# Fitting a helical minibinder to a thioesterase domain

A surface that mixes greasy side chains with charges and exposed backbone poses a chemical problem: a binder must cover the nonpolar parts while replacing the water it strips from the polar ones. The target here, a thioesterase domain-containing protein from Alphaproteobacteria, presented such a surface to a 64-residue minibinder. All structures and effects were computed, and none was measured in an experiment.

Target sequence: MPSWGNILKRIEKGEMEKAPPHVTALNLYAGKLTVLEPGRIRYDWPVDPAYMNPVAVFGGYLATLADQTCSFALMTMLKDDQNFTTVDLQMHFFRPVTEGVLACEGHVLNVSKTQAYVEAVFTNGDGKLALKARAVERIIPA

Starting binder: MSYDEVLKKVSEEEDEDKAFKLLAKYLDENADKLTQGQKRFANMLLWMIAGGNYEIVKEFLKKR

The two are predicted to dock like this:
Amino acid sequence: MPSWGNILKRIEKGEMEKAPPHVTALNLYAGKLTVLEPGRIRYDWPVDPAYMNPVAVFGGYLATLADQTCSFALMTMLKDDQNFTTVDLQMHFFRPVTEGVLACEGHVLNVSKTQAYVEAVFTNGDGKLALKARAVERIIPA
Amino acid sequence: MSYDEVLKKVSEEEDEDKAFKLLAKYLDENADKLTQGQKRFANMLLWMIAGGNYEIVKEFLKKR
């Protein structure tokens, strides 16, 4: 099972550069990838109690995961001379996330010269929809 | 060695640790030659590999 601990060990050994602080602080790479294709990513994120309020995983943290999921999906399609910045992120929460493994899917809906539209869909371990997110990304020079 | 060439070599490497170190070393040595987009994408790949996802990253790079 992939873990943030393996990444931290490599950083401590000097084998990789330190991640930007937000990646480490928010455990943004904890999941196990099950799909990585142009415009499409899926990973299993084990629910971490560190991000829960008394009811469920904090909605802001789920938005953080969705933002990164959309970003990774888009990064699989961008050309070497392109970069991007998120200009809109909309979240719709349908069910709480409380335990088990969350399936995080991202897929690019459309890419033009100046914009990309990306969707994230998170599904709880029982197969029921937890949330959908829509990101609008402005494509900028790399 | 070019950016596309190092990604190809990463996709051909059989050993996860060697693939990780190859890409990480390339980024260290060539940071001033790479665009921000290239660095962003390559760092995503490094973190996926370090997280235990080398085989799926390898297959993705072969199709790229």
């Amino acid at each position: 099972m992939p873990s943030w601990g393996n990444i931290l060990k490599r950083i401590e050994k000097g084998e990789m550069e330190k991640a930007p602080p937000h990646v480490t602080a928010l455990n943004l790479y904890a999941g196990k990838l099950t799909v990585l294709e142009p415009g499409r990513i899926r990973y299993d994120w084990p629910v971490d109690p560190a991000y829960m309020n008394p009811v469920a995983v904090f909605g802001g943290y789920l938005a953080t995961l969705a933002d990164q999921t959309c970003s990774f999906a888009l990064m699989t399609m961008l050309k070497d001379d392109q970069n991007f910045t998120t200009v809109d992120l909309q979240m719709h929460f349908f069910r709480p996330v409380t335990e088990g493994v969350l399936a995080c899917e991202g897929h690019v809906l459309n890419v033009s010269k100046t914009q990309a539209y990306v969707e994230a869909v998170f599904t709880n371990g029982d197969g029921k929809l937890a949330l959908k997110a829509r990101a609008v990304e402005r494509i900028i020079p790399a | 060695m070019s950016y596309d060439e190092v990604l190809k070599k990463v996709s051909e490497e059989e050993d996860e640790d060697k693939a990780f170190k190859l890409l990480a070393k390339y980024l260290d040595e060539n940071a001033d030659k790479l665009t921000q987009g290239q660095k962003r994408f390559a760092n995503m790949l490094l973190w996926m590999i370090a997280g235990g996802n080398y085989e799926i990253v390898k297959e993705f790079l072969k199709k790229r």

In the starting model, the binder's third and fourth helices lay across a nonpolar patch that included the target's L33, L36, F72 and M75. Each round introduced one binder mutation into the reference, meaning the best design up to that point.

## Round 1: F20Y

The likely effect of F20Y was that predicted binding got neither stronger nor weaker. On the binder's second helix, phenylalanine had rested against the target's R10, E15 and M16. Tyrosine added a hydrogen bond to the E15 backbone but gave up R10, a trade that may have evened out. The reference was unchanged.

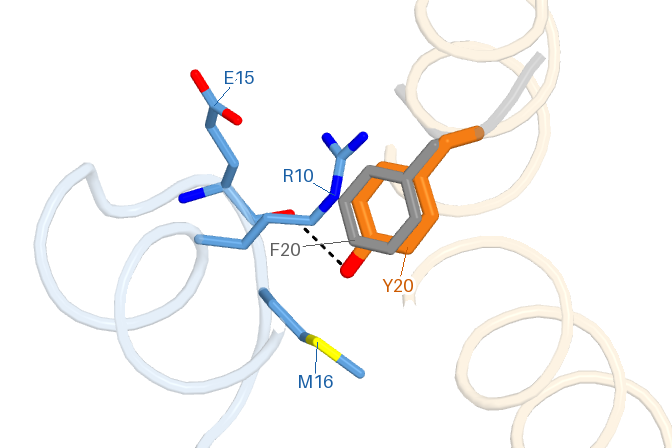
F20Y beside target R10, E15 and M16, with the old side chain in gray, the new one in orange and target residues in blue. Here and below, any dashes link polar atoms that lie close in one sampled model; a bond that most other predictions lack is treated as absent in the text.

## Round 2: Y3D

With Y3D, predicted binding stayed about where it was. The tyrosine, on the binder's first helix, had leaned on the target's loop residue D80. Aspartate put a negative charge next to that carboxylate, and water may have screened the repulsion. Y3 was retained.

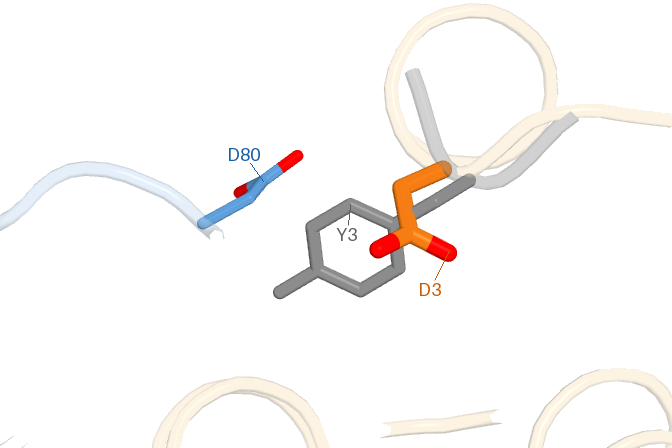
Y3D next to target D80.

## Round 3: K25R

The computed effect of K25R on target engagement was an improvement over the reference. Neither lysine nor arginine at this second-helix position touched the target consistently, so the contacts did not explain the gain. The R25 design became the reference.

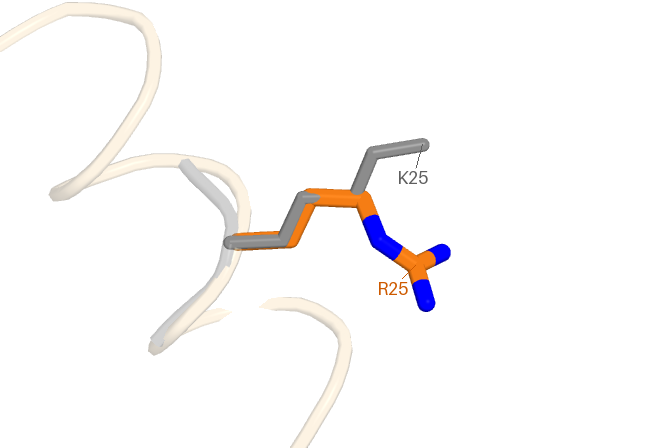
K25R, with no target residue near enough to be drawn.

## Round 4: F41L

Built into the reference, F41L loosened modelled binding. The phenylalanine, on the binder's third helix, had lain against the target's M75, whereas leucine only grazed M75 and T76. The smaller side chain probably left the methionine poorly covered, and a new hydrogen bond from binder Q38 to target D80 did not compensate. F41 stayed.

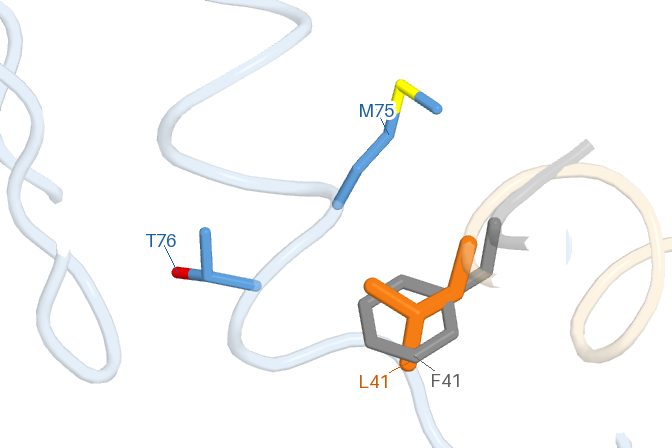
F41L alongside target M75 and T76.

## Round 5: M48L

M48L was expected to make binding weaker. From the binder's third helix, methionine had reached the target's strand residues L33 and L36 as well as F72 on a helix. Leucine kept the strand contacts but lost F72, suggesting that a shorter, branched chain could not span the patch. The mutation was dropped.

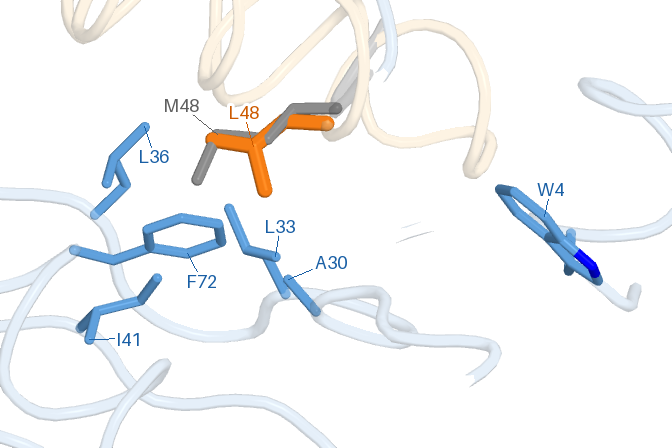
M48L among target L33, L36, F72 and their neighbours.

## Round 6: M44Q

When it came to M44Q, predicted binding got far worse. Glutamine met the same target residues, F72 and M75, as the third-helix methionine had, but pressing a polar amide against them probably cost hydration with little in return. Binder M48 also lost touch with target F72. The methionine was kept.

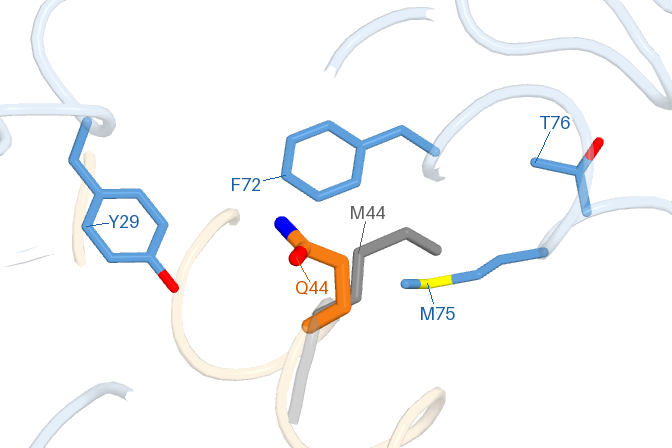
M44Q with target Y29, F72, M75 and T76.

## Round 7: L46P

Under L46P, modelled engagement was reduced relative to the reference. Leucine had only brushed the target's M16. Proline touched target W4 instead, and the binder moved, losing the contact of its Y3 with target D80 and exchanging its D17 salt bridge from target R10 to K18. Proline lacks a backbone NH and may have distorted the third helix. It was not adopted.

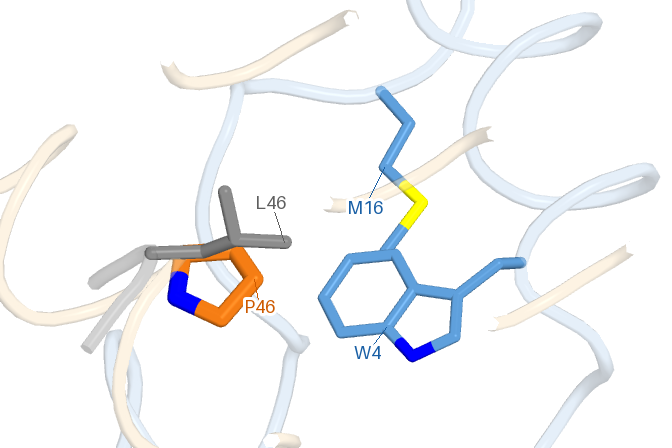
L46P near target W4 and M16.

## Round 8: N53I

Placed in the reference, N53I was predicted to loosen binding greatly. Asparagine, on the binder's fourth helix, had nestled against the target's L33 and hydrogen-bonded to its backbone. With isoleucine, whose side chain cannot form that bond, the binder could not be placed reliably on the target. N53 remained.

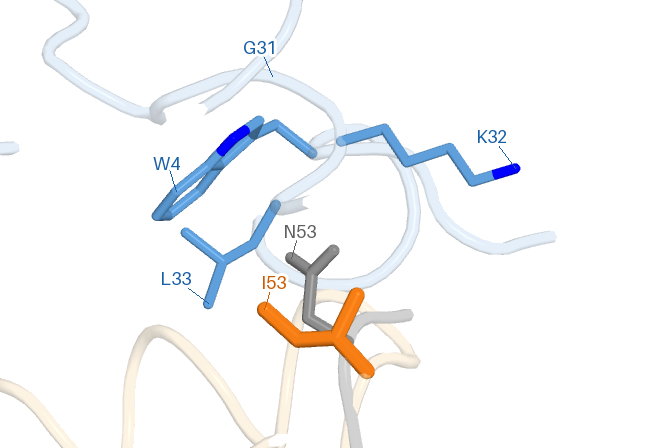
N53I facing target W4, G31, K32 and L33.

## Round 9: N53L

The predicted result of N53L was much weaker binding. Leucine resembles asparagine in shape more than isoleucine does, yet it too gave no trustworthy model of the complex. Together, the two variants suggested that the backbone of target L33 needed a polar partner. The reference stood.

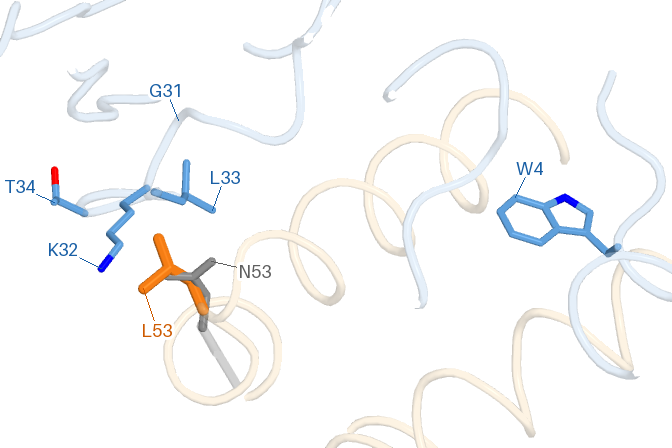
N53L with target W4 and the stretch from G31 to T34.

## Round 10: M44L

As for M44L, computed binding got worse. Leucine preserved the contacts with target F72 and M75, but binder M48 again came away from F72. The penalty was milder than with glutamine, which suggested that nonpolar character mattered and that methionine's flexible, unbranched shape did too. M44 was left in place.

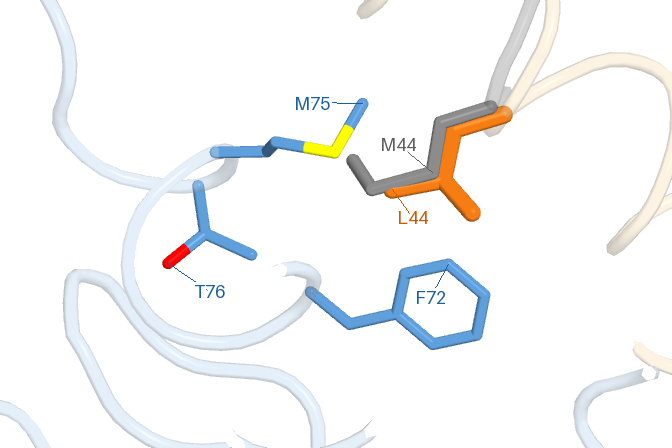
M44L against target F72, M75 and T76.

## Round 11: Q36S

The predicted effect of Q36S was better engagement than the reference offered. Glutamine, early in the binder's third helix, had only skimmed the target's N83 and A142. The short serine hydroxyl formed a hydrogen bond with N83, and bonds also appeared from binder Q38 to target D80 and from the binder's G52 backbone to target K32. The smaller residue may have allowed closer seating. S36 joined R25 in the new reference.

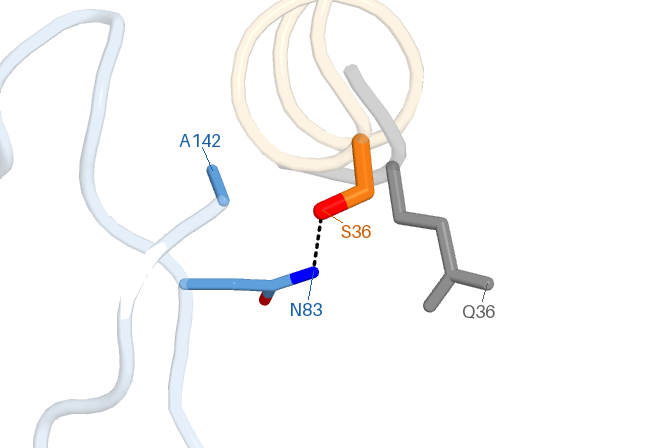
Q36S beside target N83 and A142.

## Round 12: Y3H

Introduced into the reference, Y3H weakened modelled binding. Histidine hardly reached target D80, where tyrosine had rested. Further away, binder A50 left target I7 and binder G52 lost its bond to target K32, while binder N53 gained one to the target's G31 backbone. Since aspartate had been tolerated here, losing the tyrosine contact did not by itself explain the decline. Y3 was kept.

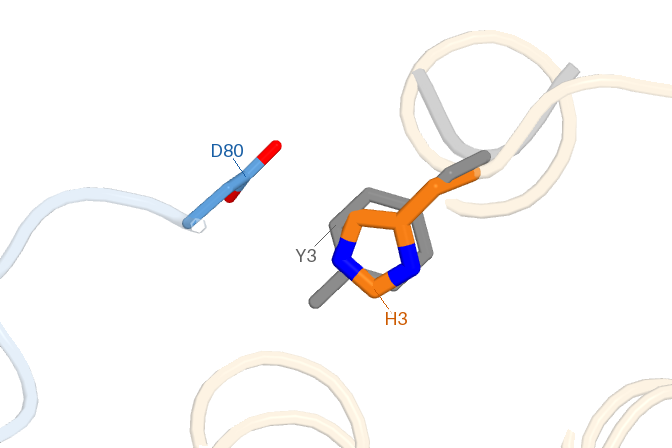
Y3H near target D80.

## Round 13: M44W

M44W was expected to make binding far weaker. Tryptophan added target L36 to the F72 and M75 contacts, but binder M48 lost L36, and binder G52 lost its bond to target K32. The large ring seemed to crowd its neighbour out. With polar, branched and bulky replacements all faring worse, methionine stayed.

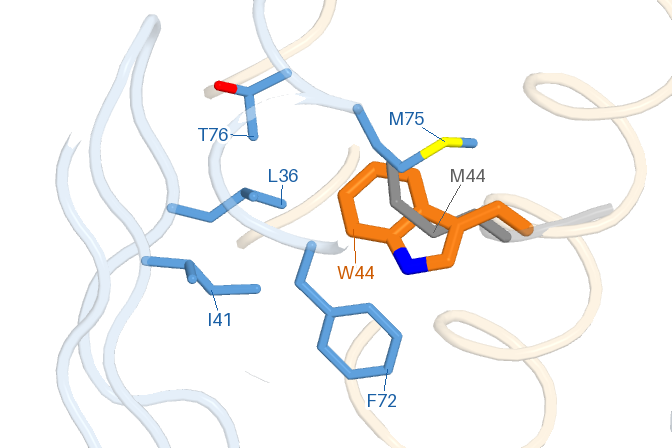
M44W amid target L36, I41, F72, M75 and T76.

## Round 14: S36A

With S36A, predicted binding got worse. Removing the hydroxyl removed the hydrogen bond to target N83 and left only glancing contact with N83 and A142. The bond from binder G52 to target K32 also went. This implied that serine's advantage involved its hydroxyl and not merely its small size. S36 was retained.

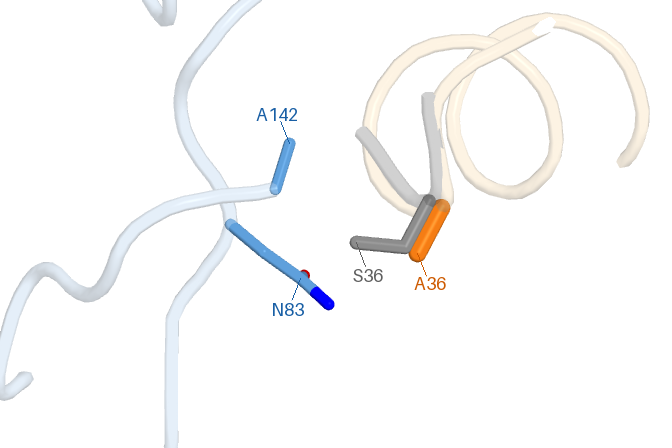
S36A with target N83 and A142.

## Round 15: R64H

For R64H, computed engagement was comparable to the reference. The binder's terminal arginine had formed a salt bridge with target D80, while histidine settled against target P38. Binder N53 gained a bond to the target's G31 backbone as binder G52 lost its own to K32. The salt bridge appeared replaceable, but without a gain R64 stayed.

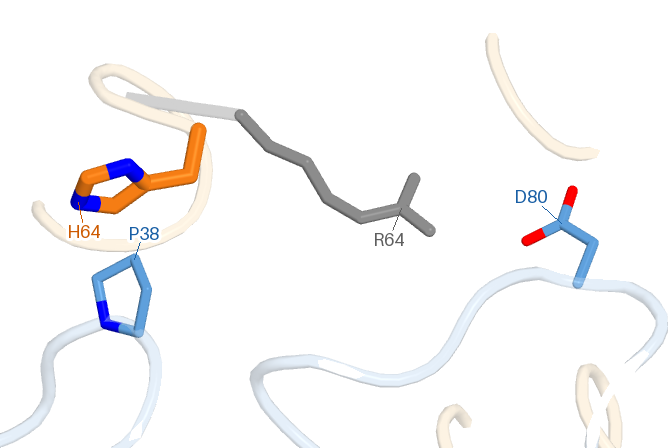
R64H with target P38 and D80.

## Round 16: A50L

Engineered into the reference, A50L roughly preserved predicted binding. Alanine, on the binder's third helix, had touched the target's I7 and M16. Leucine met W4 and Y29 instead as the binder repositioned, and binder F20 left target M16. The bond to target K32 again gave way to one with G31. The extra bulk apparently traded contacts without profit, and A50 was kept.

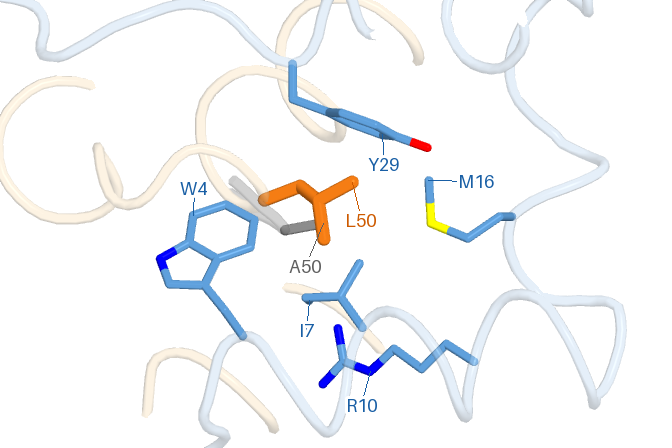
A50L among target W4, I7, R10, M16 and Y29.

## Round 17: F60K

The computed effect of F60K was far weaker binding. On the binder's fourth helix, phenylalanine had fitted among the target's L36, E37, P38 and T76. Lysine yielded no dependable bound arrangement, despite the nearby acidic E37. A flexible, charged chain was probably a poor substitute for a broad nonpolar ring. F60 remained.

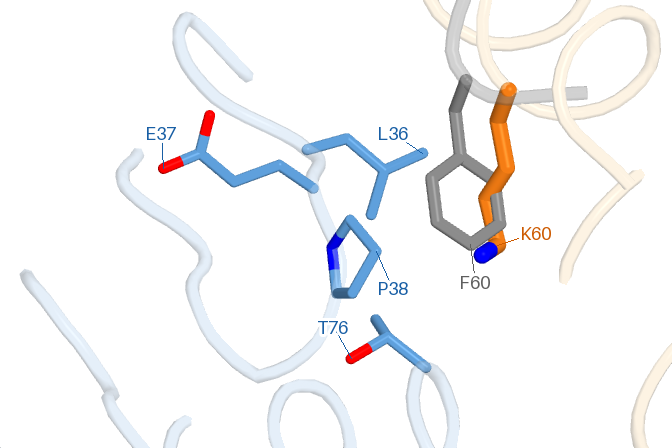
F60K facing target L36, E37, P38 and T76.

## Round 18: W47Q

When it came to W47Q, predicted binding got far better. Tryptophan, on the binder's third helix, had spread across the target's I7, M16, K18, A19 and Y29. Glutamine instead tucked against target V23 and F72 and hydrogen-bonded to Q68 and the L28 backbone. Binder N53 gained contact with target K32 and a bond to the G31 backbone, although binder A50 left I7. The slimmer amide seemed to reach polar partners that the ring could not. This design became the reference.

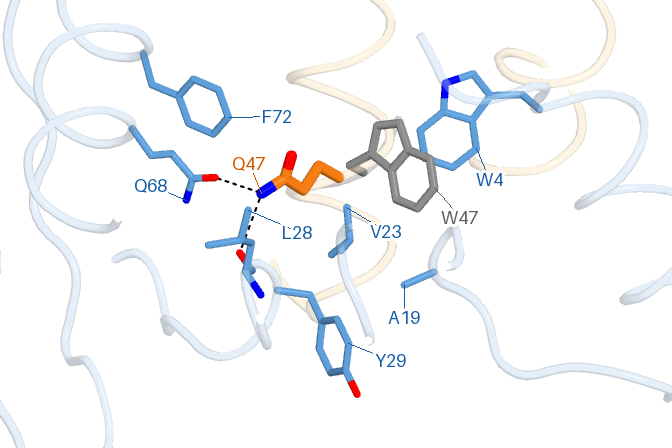
W47Q among target V23, L28, Y29, Q68, F72 and nearby residues.

## The resulting design

The best design overall carried K25R, Q36S and W47Q. Its interface was modelled with confidence, and its predicted binding was far better than that of the starting binder.

Final binder: MSYDEVLKKVSEEEDEDKAFKLLARYLDENADKLTSGQKRFANMLLQMIAGGNYEIVKEFLKKR

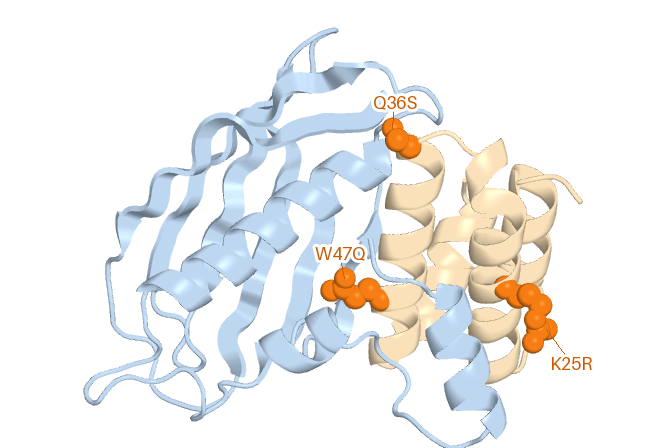
The whole final complex, with the target in pale blue, the binder in pale orange and the side chains that differ from the start as orange spheres.

## What the target wanted from a binder

The predictions favored a closely fitted nonpolar core. Flexible methionines at binder positions 44 and 48 covered the target's L33, L36, F72 and M75, while phenylalanines at 41 and 60 met target M75 and the surface around P38, respectively. Binder R40 and I56 also sat in the interface, reaching target N83 and F84 and the L33–L36 strand, but neither was varied.

Around that core, the predictions favored neutral hydrogen-bonding side chains on the binder: glutamine at 47 for target Q68 and the L28 backbone, asparagine at 53 for the target's G31 and L33 backbone, and serine at 36 for target N83. Arginine was preferred at binder position 25 for no evident reason, and positions 20, 50 and 64 tolerated the replacements tried.

The changes to avoid, according to the predictions, were leucine in place of binder F41, M44 or M48, an amide or a bulky ring at 44, lysine at 60, nonpolar residues at 36 or 53, proline within the third helix at 46, and histidine at 3.